The binder covers a patch of RelE, an addiction module toxin from Sphingomonas, where a helix, a loop and a strand come together. The patch offers aromatic rings to pack against, backbone groups for hydrogen bonds and a positively charged arginine.

The target sequence is: MRPVTWAPRAKADLARIDVFYAERDPDFADEIGRAAIAASRFLGEFPAAGPIVDRDARKWRIAETDFLLLYRITFTGVEILRVRHGREDWQRAEP

The starting design, a minibinder of 70 residues, is: SMKEIFKKPLLAVIDQHPEPDKQLIDALIEIVKAYEDKVKLKVSAKEMIEKIKKIKTPEDLAKYVKEVLA

Backbone model:
Amino acid sequence: MRPVTWAPRAKADLARIDVFYAERDPDFADEIGRAAIAASRFLGEFPAAGPIVDRDARKWRIAETDFLLLYRITFTGVEILRVRHGREDWQRAEP
Amino acid sequence: SMKEIFKKPLLAVIDQHPEPDKQLIDALIEIVKAYEDKVKLKVSAKEMIEKIKKIKTPEDLAKYVKEVLA
């Protein structure tokens, strides 16, 4: 399994999603956290699994959700760049 | 089951790609090769790979994966 790293902004994205859902739907908050980690581990095993969406950036939809991991293949493994809602314009999203 | 562990990643990759292009086909082949020794299939991995390359729609790819790993 290749190493998976999470960029600081991706960690912040996931934390923001968790905070949003913790009061509204705590079962979903737990599920999205587990599913995001599981998806990242799968991408570490199969880095080319997600379609290319910009040069070397790829997307992977987290199963059973409308959230995407944006990631790239690195020299050593995989880097998760962002966690975004699927209807957002990921190519033009603000920092 | 080992068949479900094998089937799930294949279906997940198919679901992520809008068309059965080279990226999708190569990703599926990589997964088949990683699991070929862990699951006893009714068809060979070579036969499965050759069929995957010929299928024209994501819907038919998913159907084939479900049938082979039923």
């Amino acid at each position: 399994m290749r190493p998976v790293t999470w960029a600081p902004r991706a960690k912040a994205d996931l934390a923001r999603i968790d905070v949003f859902y913790a009061e509204r739907d705590p079962d979903f908050a737990d599920e999205i956290g587990r599913a995001a980690i599981a998806a990242s581990r799968f991408l570490g095993e199969f880095p080319a699994a997600g379609p290319i969406v910009d040069r070397d950036a790829r997307k992977w939809r987290i199963a059973e959700t409308d959230f995407l991991l944006l990631y790239r293949i690195t020299f050593t493994g995989v880097e998760i760049l962002r966690v975004r809602h699927g209807r957002e314009d990921w190519q033009r999203a603000e920092p | 089951s080992m068949k479900e562990i094998f089937k799930k990643p294949l279906l997940a990759v198919i679901d992520q790609h809008p068309e059965p292009d080279k990226q999708l086909i190569d990703a599926l082949i990589e997964i088949v090769k990683a699991y070929e020794d862990k699951v006893k299939l009714k068809v060979s991995a070579k036969e499965m790979i050759e069929k995957i390359k010929k299928i024209k729609t994501p819907e038919d790819l998913a159907k084939y994966v479900k049938e082979v790993l039923a």

The binder's first helix lies against the target's Phe42, Trp60 and Arg61. The loop after it meets the target's Ala49 and Pro51, and the second helix reaches the target's Ile52 and Phe46.

All structures here are computed, and each mutation's effect is inferred from a predicted interface score, not measured. Each variant carries one mutation in the binder and is compared with the reference, the best design up to that point.

Problem: What happens with threonine in place of Gln16, in the binder's first helix?

Solution: The variant ranks far lower. Glutamine packs against the target's Trp60 and Arg61 and hydrogen-bonds to the Arg61 backbone, whereas threonine yields no reliable model of the complex. Short, branched and lacking an amide, it may be unable to make that bond.

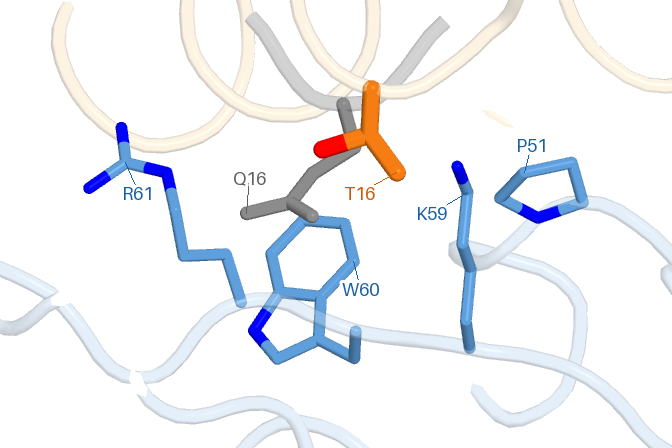
Threonine in place of Gln16 near the target's Lys59, Trp60 and Arg61, with the old side chain gray, the new one orange and target residues blue. Throughout, dashed lines are the polar contacts of just the one model drawn; the text counts only contacts that most of the models share.

Problem: How does proline in place of Val13, in the same helix, fare?

Solution: It gives a much poorer predicted binder. Valine rests on the target's Phe42 and Trp60, and with proline the binder finds no convincing position. Proline lacks the backbone NH that a helix needs, so it may distort the helix as well as remove valine's packing.

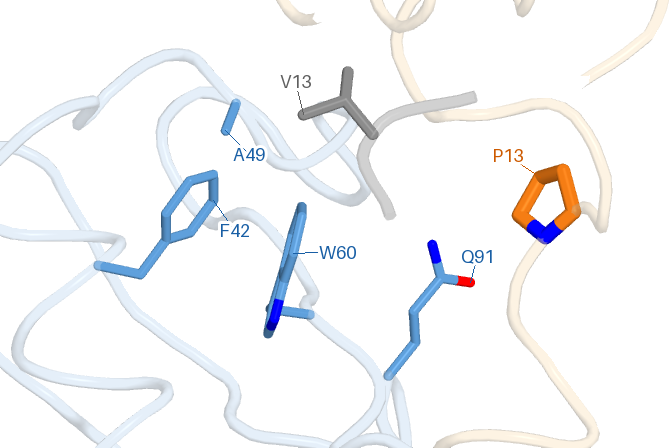
Proline in place of Val13, laid onto the earlier design's pose, with the target's Phe42, Ala49 and Trp60.

Problem: What does tyrosine in place of Gln23 do in the second helix?

Solution: The modelled interface deteriorates. Glutamine both packs against the target's Ile52 and hydrogen-bonds to its backbone. Tyrosine keeps only the packing, which suggests that a ring cannot make up for the lost polar contact.

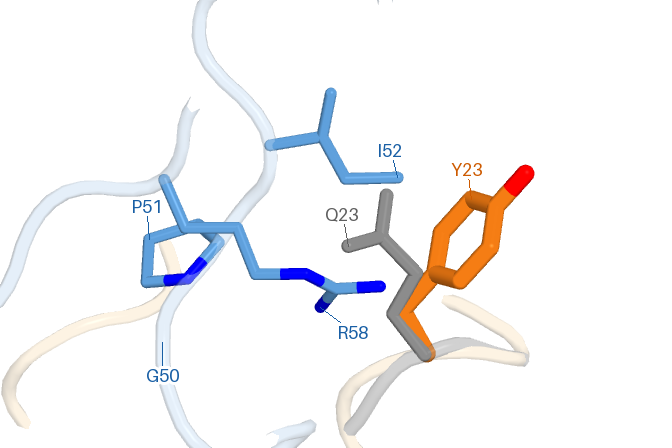
Tyrosine in place of Gln23, beside the target's Gly50, Pro51 and Ile52.

Problem: What follows from serine in place of Asp15, in the first helix?

Solution: The ranking stays about level. Aspartate forms a salt bridge with the target's Arg61, which serine only grazes, while the binder's Val13 gains contact with the target's Ala49. The charge pair seems dispensable, perhaps because water competes for it.

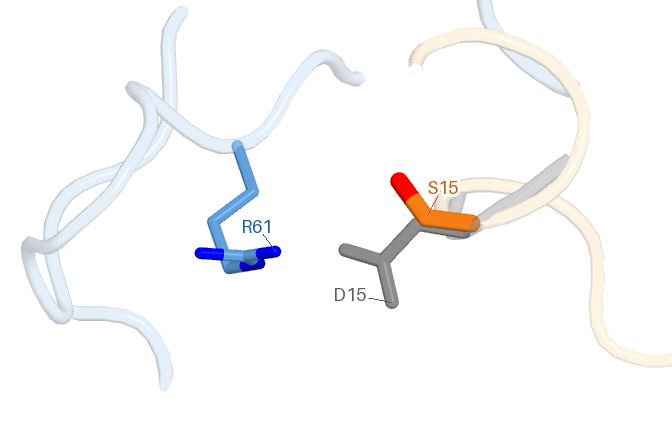
Serine in place of Asp15, next to the target's Arg61.

Problem: How does the binder's loop take methionine in place of His17?

Solution: This variant is inferior by the score. Both side chains pack on the target's Pro51, but histidine's hydrogen bond to the target's Ala49 backbone disappears. That loss is the likely cost, and new packing between the binder's Ala27 and the same alanine does not offset it.

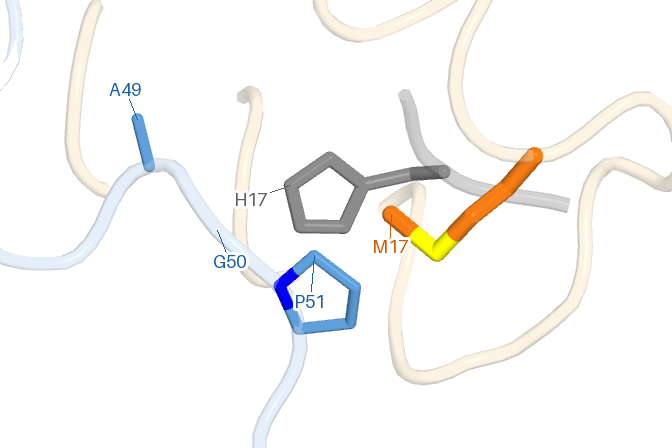
Methionine in place of His17, with the target's Ala49, Gly50 and Pro51.

Problem: What is the effect of asparagine in place of Gln16?

Solution: The variant ranks higher and becomes the reference, so Asn16 is carried forward. Asparagine keeps the packing on the target's Trp60 and the hydrogen bond to the Arg61 backbone, though it no longer packs against that arginine. One carbon shorter, it may present the same amide with less flexibility to give up.

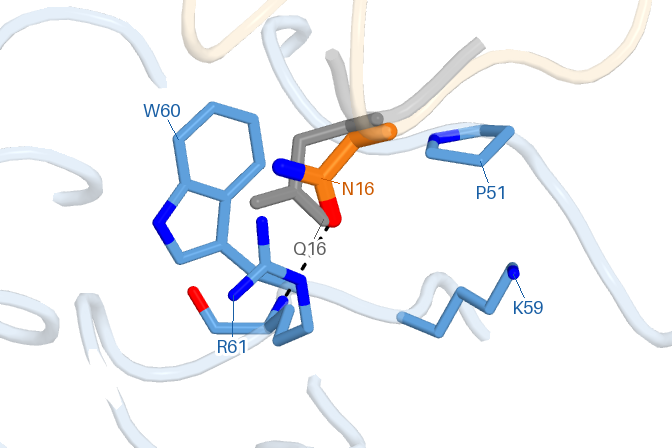
Asparagine in place of Gln16, near the target's Lys59, Trp60 and Arg61.

Problem: How does serine in place of Val13 compare?

Solution: The modelled interface deteriorates sharply. Like valine in the reference, serine touches the target's Trp60, so the contacts alone do not explain the drop. A small polar side chain is probably a poor match for this nonpolar surface.

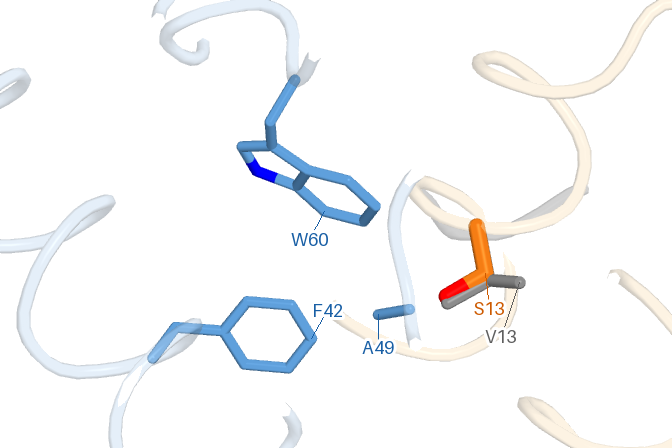
Serine in place of Val13, among the target's Phe42, Ala49 and Trp60.

Problem: What comes of glycine in place of Ala34, in the second helix?

Solution: The score hardly moves. Alanine's methyl group sits on the target's Phe46, which glycine scarcely reaches. The binder's Glu30 also loses its packing on that ring, while its Ile31 picks up the target's Phe42. The methyl group appears to matter little, or the shift compensates for it.

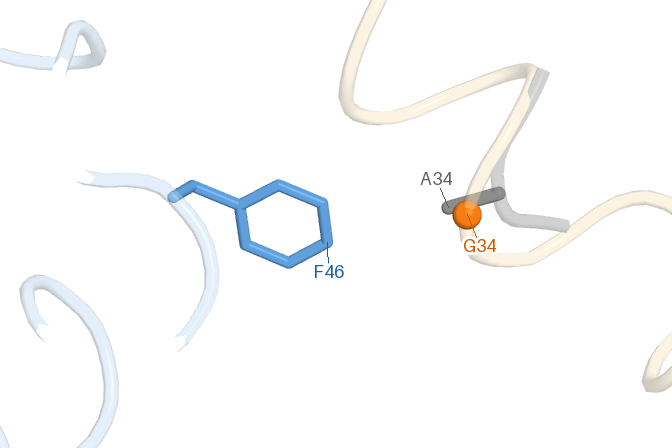
Glycine in place of Ala34, by the target's Phe46.

Problem: What happens with phenylalanine in place of Asn16?

Solution: The result is a far poorer predicted binder. Asparagine's contacts with the target's Trp60 and Arg61 backbone give way to an uncertain placement of the binder. The bulky ring has no polar group to offer the backbone and may also crowd the site.

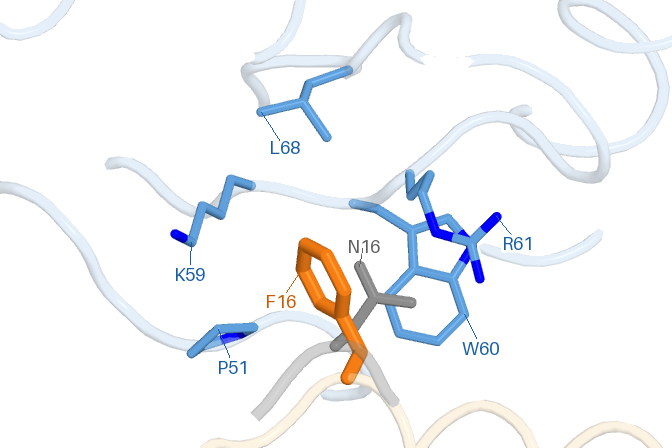
Phenylalanine in place of Asn16, with the target's Pro51, Trp60, Arg61 and Leu68.

Problem: How does tyrosine in place of His17 fare?

Solution: It ranks about the same as the reference, which keeps histidine. Tyrosine preserves both the packing on the target's Pro51 and the hydrogen bond to the Ala49 backbone, and the binder's Ile31 gains contact with the target's Phe42. Taken with methionine's result, this suggests that a ring able to donate a hydrogen bond suits the position.

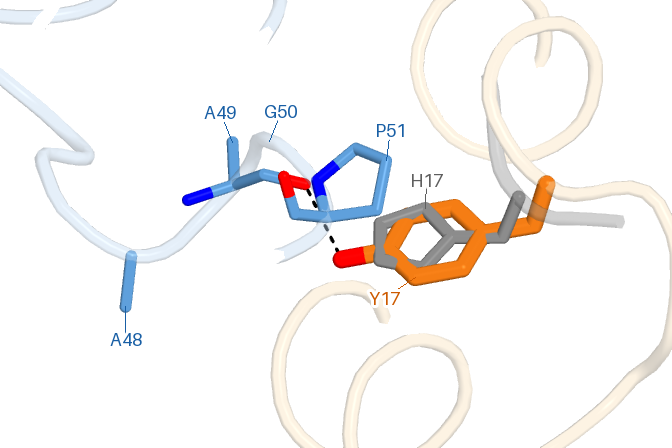
Tyrosine in place of His17, along the target's Ala48, Ala49, Gly50 and Pro51.

Problem: What does leucine in place of Asn16 do?

Solution: The variant is greatly inferior by the score. Where asparagine holds the target's Trp60 and Arg61 backbone, leucine produces no trustworthy arrangement. The two are similar in size and shape, so the missing amide is a likelier cause than bulk.

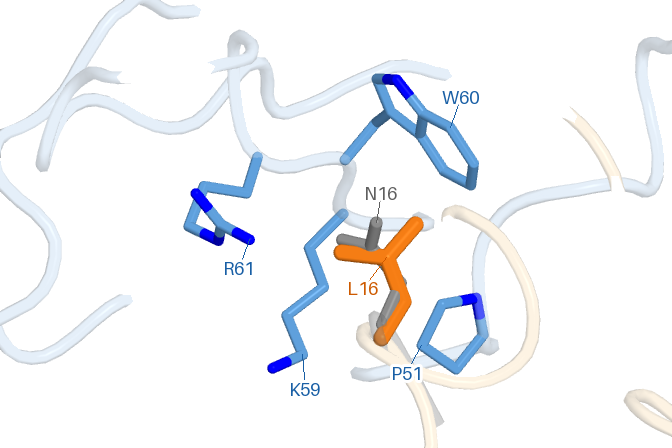
Leucine in place of Asn16, laid onto the earlier design's pose, near the target's Lys59, Trp60 and Arg61.

Problem: What follows from alanine in place of Val13?

Solution: It ranks lower. Valine's packing on the target's Trp60 dwindles to a faint touch, although the binder's Ala27 gains contact with the target's Ala49. Alanine seems too small to fill the space, and its nonpolar character may explain why it costs less than serine.

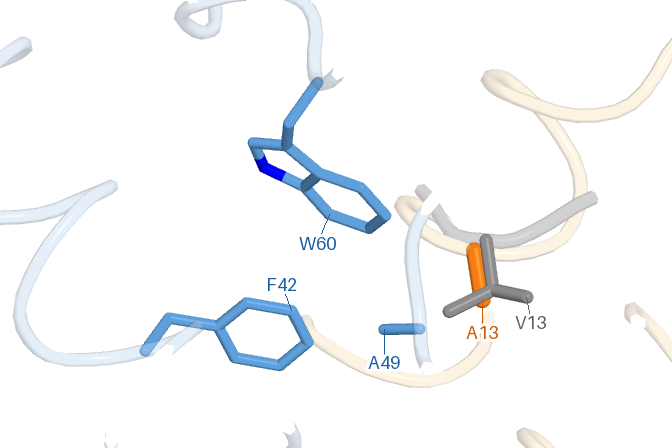
Alanine in place of Val13, with the target's Phe42, Ala49 and Trp60.

Problem: How does the second helix take threonine in place of Ile31?

Solution: The modelled interface deteriorates greatly. Isoleucine packs on the target's Phe46, but threonine only brushes it, and the binder's Glu30 loses its packing there too. Covering this ring probably takes a larger, more hydrophobic side chain.

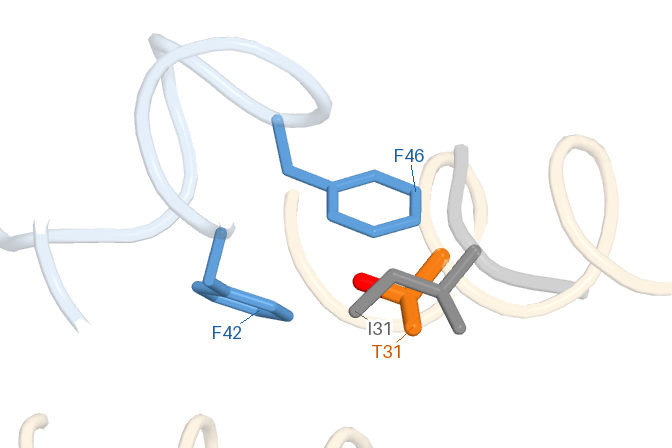
Threonine in place of Ile31, facing the target's Phe42 and Phe46.

Problem: What is the effect of phenylalanine in place of Val13?

Solution: This is a much poorer predicted binder. Valine fits against the target's Trp60, but with phenylalanine no dependable complex emerges. The ring is presumably too large, so being hydrophobic is not enough here.

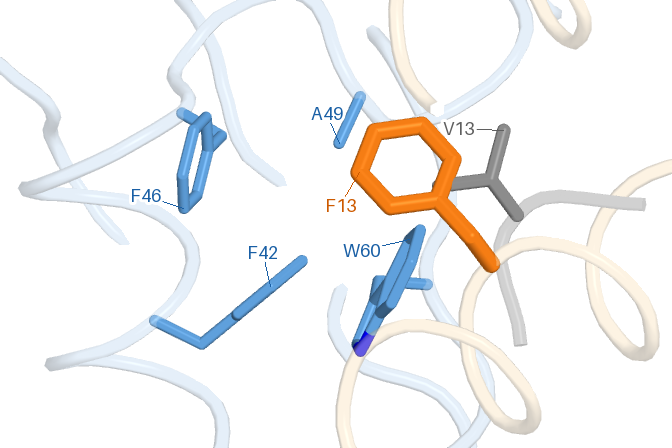
Phenylalanine in place of Val13, among the target's Phe42, Phe46, Ala49 and Trp60.

Problem: What comes of glutamine in place of Pro9, in the first helix?

Solution: The modelled interface improves greatly, and this variant, with Gln9 and Asn16, becomes the reference. Glutamine packs on the target's Phe42 as proline does, and the binder's Ile31 now reaches that ring too. The same extra contact appears in variants that rank no higher, so it hardly explains the gain. Restoring a backbone NH may let the helix take a more favorable shape.

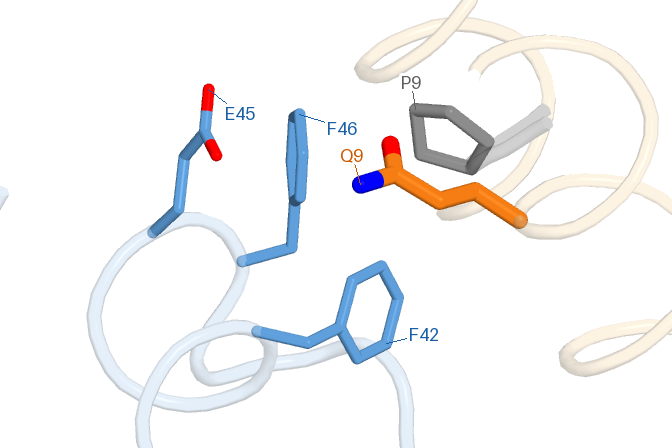
Glutamine in place of Pro9, near the target's Phe42, Glu45 and Phe46.

Problem: What happens with lysine in place of Glu36, in the second helix?

Solution: The ranking is essentially unchanged. Neither side chain makes lasting contact with the target, which probably explains why even a reversal of charge has so little effect.

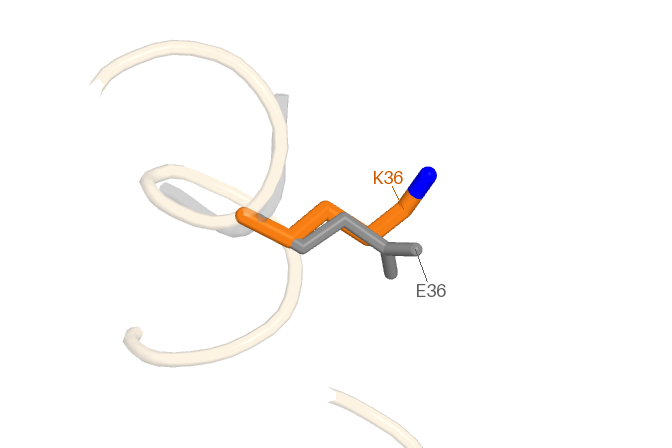
Lysine in place of Glu36, with no target residue close enough to be drawn.

Problem: How does methionine in place of Phe6, in the first helix, compare?

Solution: The two designs are about even by the score. Neither residue consistently touches the target, and one sizeable nonpolar side chain seems able to stand in for the other.

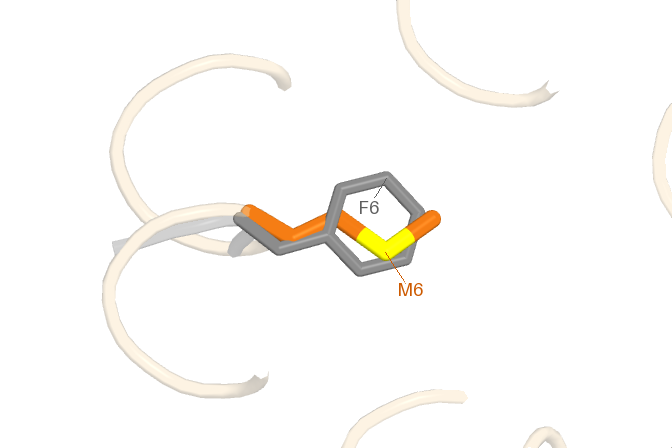
Methionine in place of Phe6, with no target residue near enough to show.

Problem: What does glutamine in place of Ala27 do in the second helix?

Solution: The variant ranks far lower. Alanine only skims the target's Ala48 and Ala49, while glutamine packs on both and hydrogen-bonds to the Ala49 backbone. However, the binder's Gln23 loses both its packing and its hydrogen bond with the target's Ile52, bonding instead to the target's Gly50 backbone. The longer side chain seems to win its contacts by displacing a more valuable one.

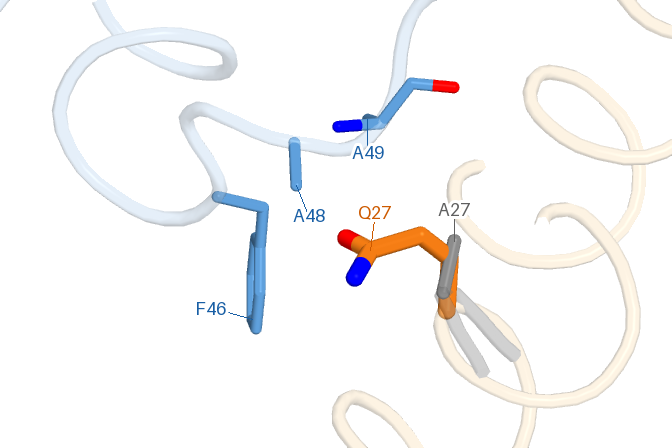
Glutamine in place of Ala27, beside the target's Phe46, Ala48 and Ala49.

Problem: How does leucine in place of Glu30, in the same helix, fare?

Solution: It is markedly inferior by the score. Glutamate packs on the target's Phe46, which leucine hardly meets, while the binder's Asn16 gains packing on the target's Arg61. Other variants lose the Phe46 contact at this position, one at no cost, so the contacts leave the size of the drop unexplained.

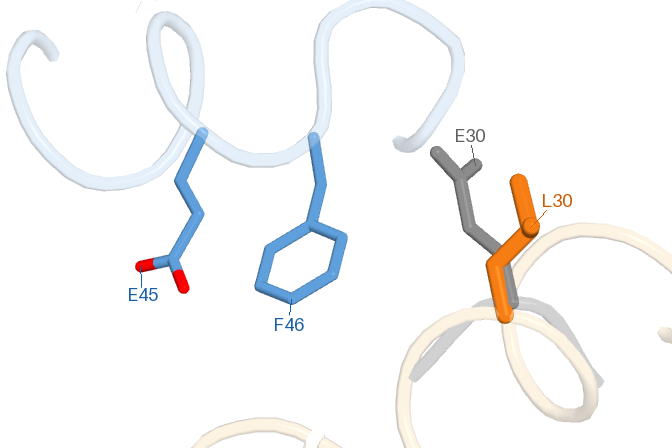
Leucine in place of Glu30, near the target's Glu45 and Phe46.

The best design overall has glutamine in place of Pro9 and asparagine in place of Gln16. It ranks far higher than the start, and its interface is predicted with confidence.

Its sequence is: SMKEIFKKQLLAVIDNHPEPDKQLIDALIEIVKAYEDKVKLKVSAKEMIEKIKKIKTPEDLAKYVKEVLA

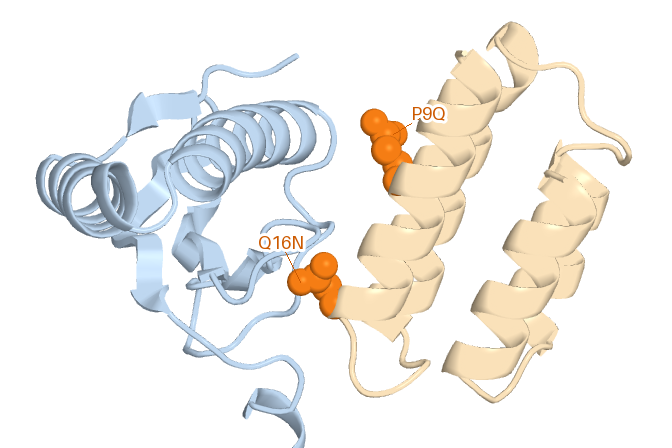
The final complex, with the target pale blue, the binder pale orange and the side chains that differ from the start as orange spheres.

The predictions favor a binder that fits closely around this target's aromatic rings. Position 13 wants a compact hydrophobic side chain, valine, against the target's Phe42 and Trp60, and position 31 prefers isoleucine to threonine against Phe42 and Phe46. Glutamine is strongly preferred to proline at position 9, and glutamate to leucine at 30.

They also favor hydrogen bonds to the target's backbone: an amide at binder position 16, best of all asparagine, for Arg61; histidine or tyrosine at 17 for Ala49; and glutamine at 23 for Ile52. The binder's Asp15, Ala34, Phe6 and Glu36 tolerate the replacements tried. The changes to avoid are proline at 9 or 13, a smaller, polar or bulky residue at 13, loss of the amide at 16, and a long side chain such as glutamine at 27, where alanine appears to leave the neighboring contacts undisturbed.